Side chain choices for a minibinder against an Aeromonas lecithin retinol acyltransferase family protein

A tyrosine sitting on a helix among charged neighbours is the landmark of this site. The target is a lecithin retinol acyltransferase family protein from Aeromonas, possibly just one domain of it, and the binder is a helical miniprotein of 71 residues. All structures and binding effects described here are computed, and none has been measured.

Target sequence: MPLLQPGDHLVSPRTGYQHHGLYLGDHQVIHYQGFSAGELSGQITITSLAEFCQEHDYHIQHHETRAYNREDSMDRAYSRLGETHYSTLFNNCEHFVLWCIVSPPM

Starting binder: SQREYERRLAIVYAALRTVKRLERAGRDWRDDPEARALFERGERAIERVIEDYDPAMGRSLAGRFARIRAQ

A model of the two together, with the target as the first chain:
Amino acid sequence: MPLLQPGDHLVSPRTGYQHHGLYLGDHQVIHYQGFSAGELSGQITITSLAEFCQEHDYHIQHHETRAYNREDSMDRAYSRLGETHYSTLFNNCEHFVLWCIVSPPM
Amino acid sequence: SQREYERRLAIVYAALRTVKRLERAGRDWRDDPEARALFERGERAIERVIEDYDPAMGRSLAGRFARIRAQ
């Protein structure tokens, strides 16, 4: 059973894709929560680990090299709380977490 | 509400991010009027976090801001 630490990159499978989040400690995850039935956009929000997983498993994606340590990664994630991207065409959940940890490609 | 809490936190951390960005550029955030205004907005947002949402989180953030001011 993996030990979760604040700043861990979490990945939880879904049907046909993987969902990504950043663990904040205290059973909380910050992630780009995508569309649900009836919603037109996703947003960066904090949910419980249980809500992040939605009855699925999760694993920790390890990063041998980080541009931002765990504390800085979490500070970066918090600075984007509430951001929304209407009709975006790229993988916002993974891109968000990678931006926090390793800097986006640009 | 959850949306309001998240908005307050985003303001606080945007201020921290701005201070760090200016420091990394060798600049004093106190000489930047927009950075000063954002820092003050962050302080007010922290008061709301303490009063309305999560006092422990808010007081921890207040400590971070106080140390930055005393720098």

That tyrosine is the target's Tyr78, and its helical neighbours include Glu71, Asp72, Asp75, Arg76 and Ser79. Nearby are Leu81 in a loop and the strand residues Gln43 to Ile46 and Gly82. The binder faces this surface with helix 1, along with Met57 and Arg64 from helix 3. Each mutant is made from and compared with the reference, meaning the best design so far.

The first mutant is R3K/E6L. In the starting binder, Arg3 hydrogen bonds to the target's Gln43, while Glu6 hydrogen bonds to Thr45 and the Ile46 backbone and lies against Leu81. The pair is predicted to impair binding, and the binder can no longer be placed reliably. Leucine cannot make glutamate's side chain hydrogen bonds, which may matter, but either change could be responsible.

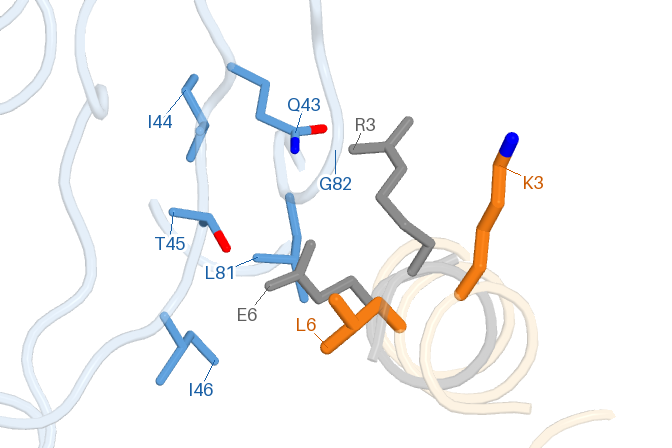
R3K/E6L near the target's Gln43, Thr45, Ile46 and Leu81, with old side chains in gray, new ones in orange and target residues in blue. Dashes in these pictures mark polar contacts in a single prediction; a bond that most other predictions lack is treated as absent in the text.

K20R alters a binder lysine that forms a salt bridge with the target's Asp72. The predicted effect is negative. No dependable complex emerges, so the cause is unclear, though arginine's larger, flatter tip may fit less easily despite having the same charge.

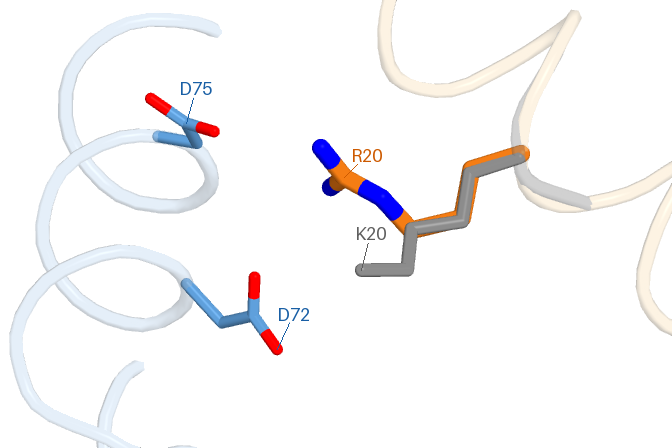
K20R laid onto the reference pose, beside the target's Asp72 and Asp75.

R3T/R21E replaces two helix 1 arginines: Arg3, the partner of the target's Gln43, and Arg21, which has no lasting contact. This mutant is predicted to bind better and becomes the reference. Thr3 stays off the target, but Glu21 forms a salt bridge with the target's Arg76, which the binder's Arg17 now touches too. Turning a like charge into an opposite one plausibly outweighs the loss of packing between binder Glu6 and target Thr45, and between binder Leu9 and target Tyr78. Neither change is tested alone, however.

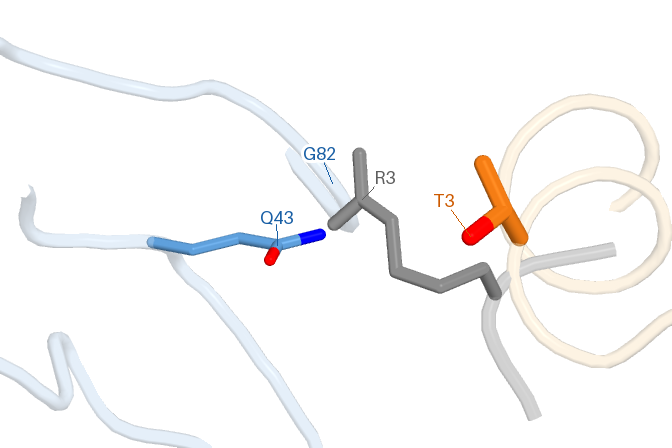
R3T with the target's Gln43 and Gly82.

Next is R24Q/R64K. The binder's Arg24 hydrogen bonds to the backbone of the target's Ala67 and rests on Tyr68, while Arg64 pairs with the target's Glu71 and Asp75. The modelled interaction gets much weaker, leaving the bound arrangement uncertain. Lysine may span two carboxylates less well than arginine's broad guanidinium group, although the change at 24 could contribute.

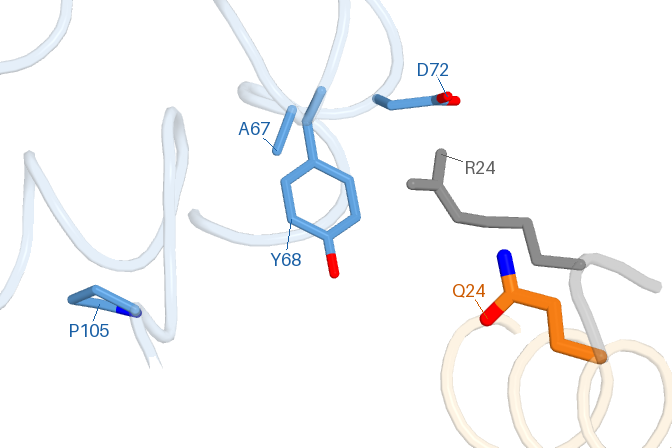
R24Q near the target's Ala67, Tyr68, Asp72 and Pro105.

R17V/R24V puts valine in place of that same Arg24 and of the binder's Arg17, which hydrogen bonds to the target's Ser79 and touches Arg76 and Trp99. The predicted effect is positive, and both changes are carried forward. Val17 nestles against the target's Asp75 and Arg76, and Val24 makes no regular contact. A compact side chain and less positive charge near Arg76 may both help. The contacts of Arg24 appear dispensable, at least in this combination.

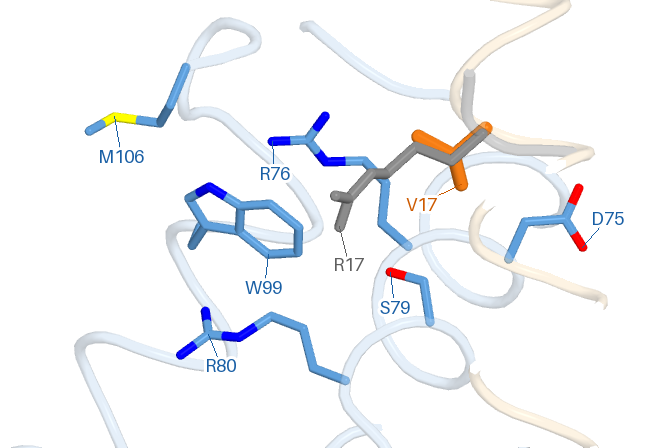
R17V among the target's Asp75, Arg76, Ser79 and Trp99.

Y13K changes the binder tyrosine that lies across the target's Asp75, Tyr78 and Ser79. It is predicted to impair binding severely, and no trustworthy placement remains. Lysine might seem a good partner for Asp75, but the likely requirement here is a broad ring that covers the helix surface.

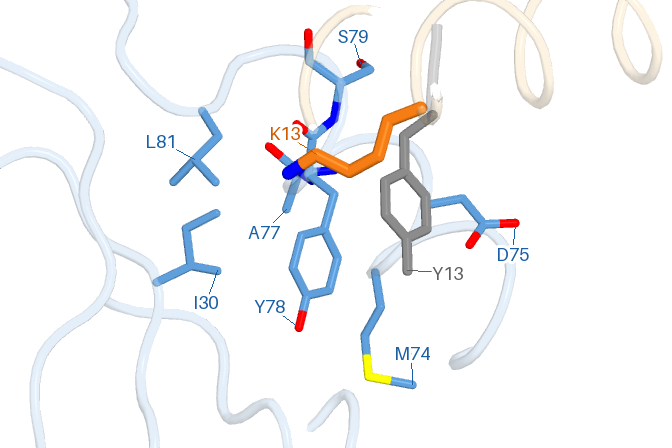
Y13K laid onto the reference pose, facing the target's Asp75, Tyr78 and Ser79.

E6L/V17P alters the binder's Glu6, which by now touches only the target's Leu81, and Val17, which sits on the target's Asp75 and Arg76. The mutant is predicted to bind worse. Leu6 keeps the Leu81 contact, Pro17 meets Arg76 and Ser79, and the binder's Ala10 and Leu16 pick up Leu81 and Asp75 respectively. These contacts do not explain the decline, but proline lacks a backbone NH and may strain helix 1.

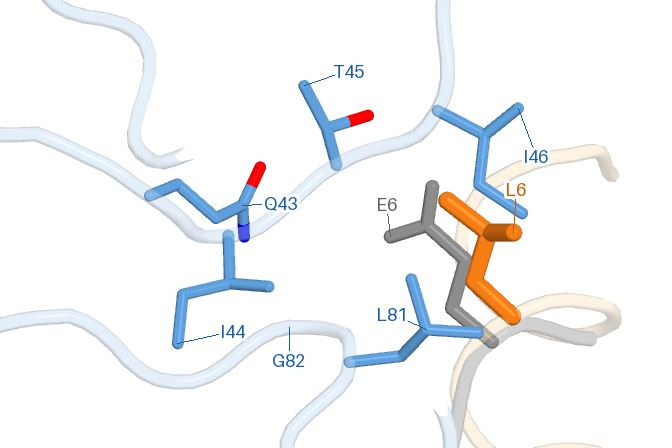
E6L beside the target's Thr45, Ile46 and Leu81.

In T3R/E6L, the same replacement beside the target's Leu81 comes with a return to arginine at binder position 3, where threonine makes no stable contact. The predicted effect is strongly negative. Arg3 does not recover the target's Gln43, Leu6 reaches only Leu81, and the binder's Leu9 loses its own hold on Leu81. This end of the helix may sit less well, though the two changes cannot be separated.

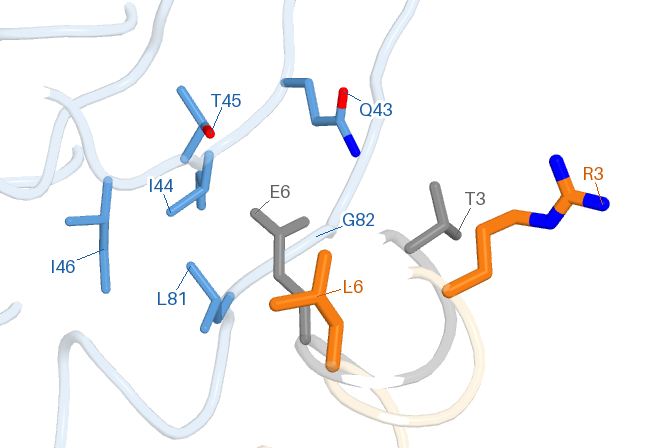
T3R/E6L with the target's Gln43, Thr45 and Leu81.

A10T/Y13E involves the binder's Ala10, which just grazes the target's Tyr78, Ser79 and Leu81, and Tyr13, whose ring covers Asp75, Tyr78 and Ser79. Binding is predicted to be far worse, with no well-defined complex. Glutamate removes the ring, as lysine did, and probably also repels Asp75. Threonine's share of the effect is unknown.

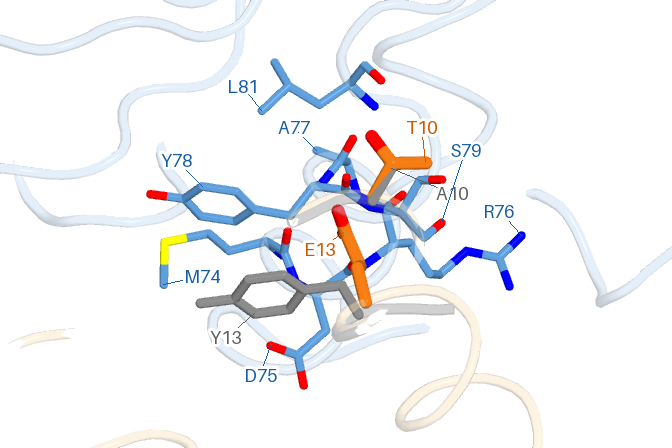
A10T/Y13E laid onto the reference pose, near the target's Asp75, Tyr78, Ser79 and Leu81.

E6Y is a single change to the binder glutamate that leans on the target's Leu81. The modelled interaction gets stronger, making this the new reference. Tyr6 contacts Thr45, Leu81 and Gly82 and hydrogen bonds to Thr45 and the Ile46 backbone. Tyrosine seems to suit this mixed patch because its ring can cover nonpolar surface while its hydroxyl reaches the polar groups of the strand.

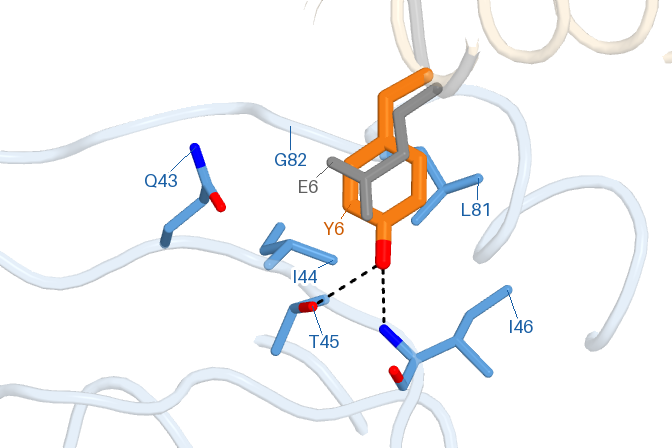
E6Y with the target's Thr45, Ile46, Leu81 and Gly82.

V12A trims a helix 1 valine that has no persistent contact with the target. The change is predicted to impair binding greatly, and the binder's position becomes uncertain. Interface contacts offer no explanation. Val12 may instead support the binder's own fold, holding the contacting residues in place.

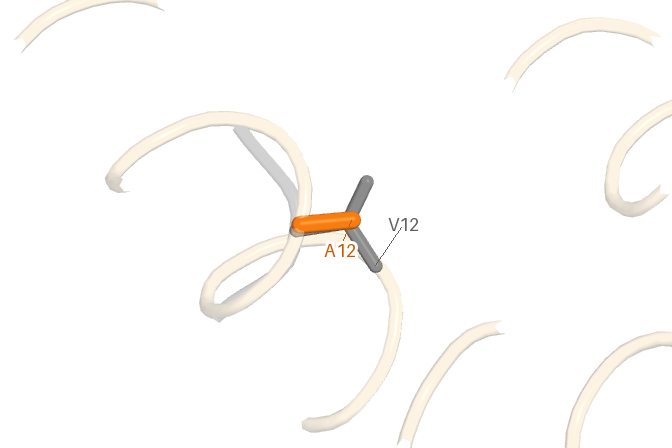
V12A laid onto the reference pose, with no target residue close enough to draw.

L9F/R64F introduces phenylalanine at the binder's Leu9, which touches the target's Leu81, and at Arg64, which bridges the target's Glu71 and Asp75. This mutant is predicted to bind much worse and has no reliable docked structure. Phenylalanine cannot form salt bridges at 64 and may fit poorly at 9, so either change could be at fault.

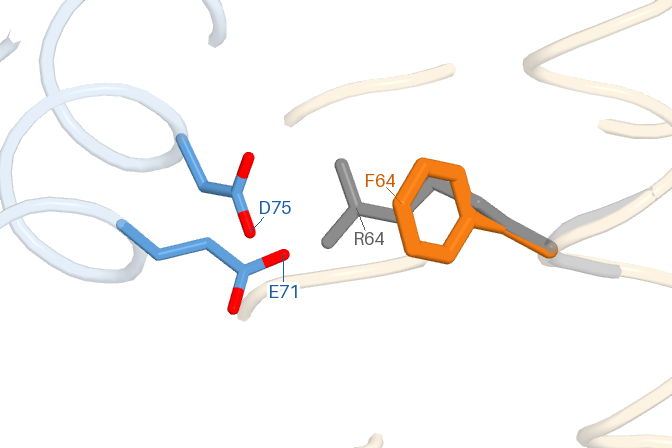
R64F laid onto the reference pose, beside the target's Glu71 and Asp75.

With V17E/M57Q, the binder residues replaced are Val17, next to the target's Asp75 and Arg76, and Met57, against the target's Tyr78. A large negative effect is predicted. Glu17 forms a salt bridge with Arg76 and a hydrogen bond to its backbone, but the binder's Glu21 loses its bridge to that arginine, and Gln57 leaves Tyr78. The mutant seems to trade one ion pair for another while giving up packing on the ring.

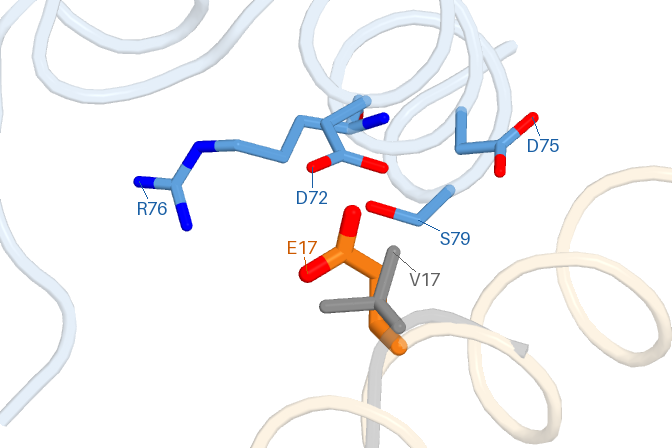
V17E among the target's Asp72, Asp75, Arg76 and Ser79.

Y6Q replaces the binder ring that spans the target's Thr45, Ile46, Leu81 and Gly82. The modelled interaction gets weaker. Gln6 retains only the Leu81 contact, suggesting that the ability to hydrogen bond is of limited use here without tyrosine's reach and flat surface.

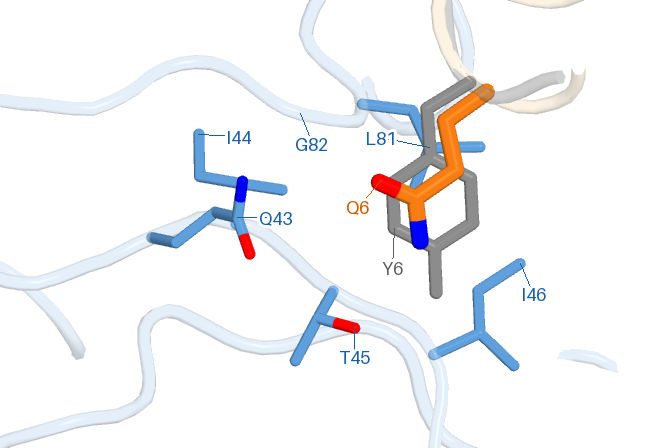
Y6Q near the target's Thr45, Ile46, Leu81 and Gly82.

E21V/R64A changes the binder's Glu21, which pairs with the target's Arg76 and touches Pro105, and Arg64, the partner of Glu71 and Asp75. Together they are predicted to impair binding sharply, and no convincing complex results. Neither replacement is charged, so lost salt bridges are the likely cause, though their separate costs are unknown.

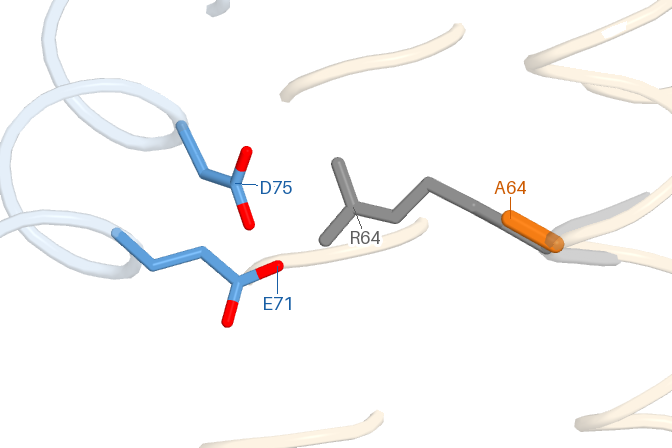
R64A laid onto the reference pose, with the target's Glu71 and Asp75.

M57R swaps the helix 3 methionine that rests on the target's Tyr78. Predicted binding is essentially unchanged, so the reference keeps Met57. Arg57 still lies against Tyr78 and adds a hydrogen bond to it. Its long chain probably stands in for methionine, while the cost of shielding a charge from water may cancel the new bond's benefit.

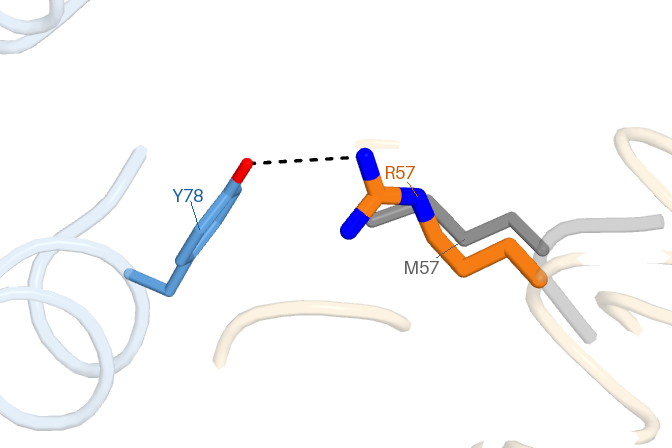
M57R beside the target's Tyr78.

L9K puts lysine where the binder's Leu9 meets the target's Leu81. The mutant is predicted to bind far worse. Lys9 finds no lasting partner, and the binder's Met57 comes away from the target's Tyr78. A charge probably suits this nonpolar spot poorly, and the loss on helix 3 suggests that the disturbance spreads.

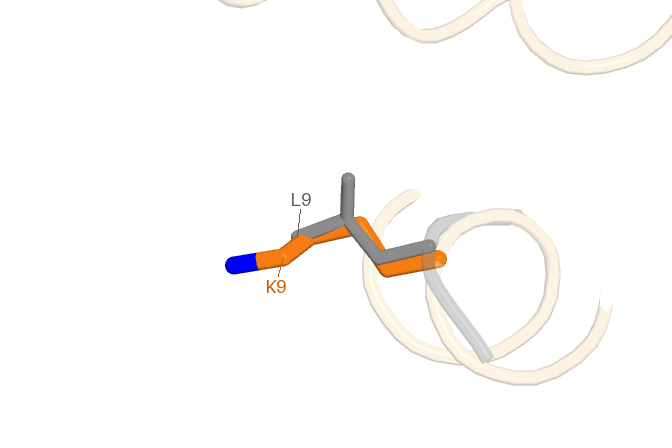
L9K with the old binder laid onto the new pose and no target residue close enough to draw.

Y6L/K20R alters the binder's Tyr6, which links the target's Thr45 and Ile46 with Leu81 and Gly82, and Lys20, which pairs with the target's Asp72. The modelled interaction gets far weaker. Arg20 preserves the salt bridge, but Leu6 touches only Leu81 and Gly82, and the binder's Met57 again loses Tyr78. The missing hydrogen bonds are a plausible cause, although K20R was also unfavorable alone in the starting design.

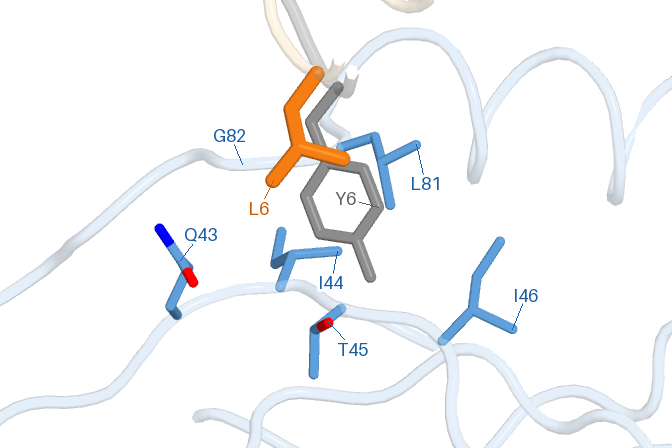
Y6L with the target's Thr45, Ile46, Leu81 and Gly82.

L9V/R64S shortens both the binder leucine on the target's Leu81 and the binder arginine between Glu71 and Asp75. The predicted effect is large and negative, and the bound geometry is unresolved. Valine may fall short of Leu81, while serine has neither the length nor the charge to bridge the two acids.

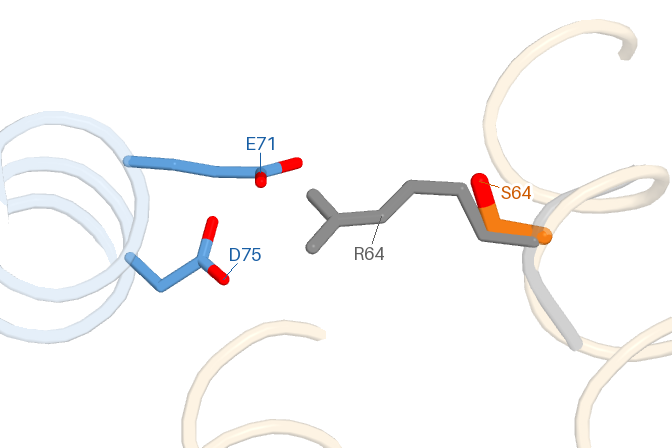
R64S laid onto the reference pose, near the target's Glu71 and Asp75.

The best design overall carries R3T/E6Y/R17V/R21E/R24V. It is predicted to bind far better than the starting binder, and its interface is modelled with confidence.

Final binder: SQTEYYRRLAIVYAALVTVKELEVAGRDWRDDPEARALFERGERAIERVIEDYDPAMGRSLAGRFARIRAQ

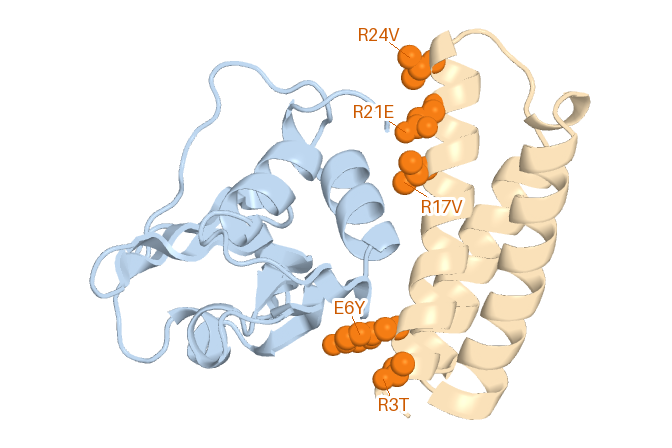
The whole final complex, with the target in pale blue, the binder in pale orange and the side chains that differ from the start as orange spheres.

For this target, the predictions favor a binder with two tyrosines on helix 1. Tyr6 covers the target's Leu81 and Gly82 while hydrogen bonding to Thr45 and the Ile46 backbone, and Tyr13 lies across Asp75, Tyr78 and Ser79. Between them, the binder's Leu9 gives Leu81 a nonpolar partner and the small Ala10 sits against Ser79. Binder position 57 appears to need a long side chain that stays on the target's Tyr78, with methionine and arginine serving about equally.

Along the charged part of the site, the predictions favor complementary pairs: binder Lys20 with target Asp72, binder Glu21 with target Arg76, and binder Arg64 with target Glu71 and Asp75, with a compact valine at binder position 17. The support for positions 17, 21 and 64 comes only from paired changes, so it is less direct.

In the binder, the predictions argue against replacing either tyrosine, putting a charge at 9, using proline or a competing acid at 17, and assuming that lysine and arginine are interchangeable. They also favor keeping Val12, even though it makes no lasting contact with the target.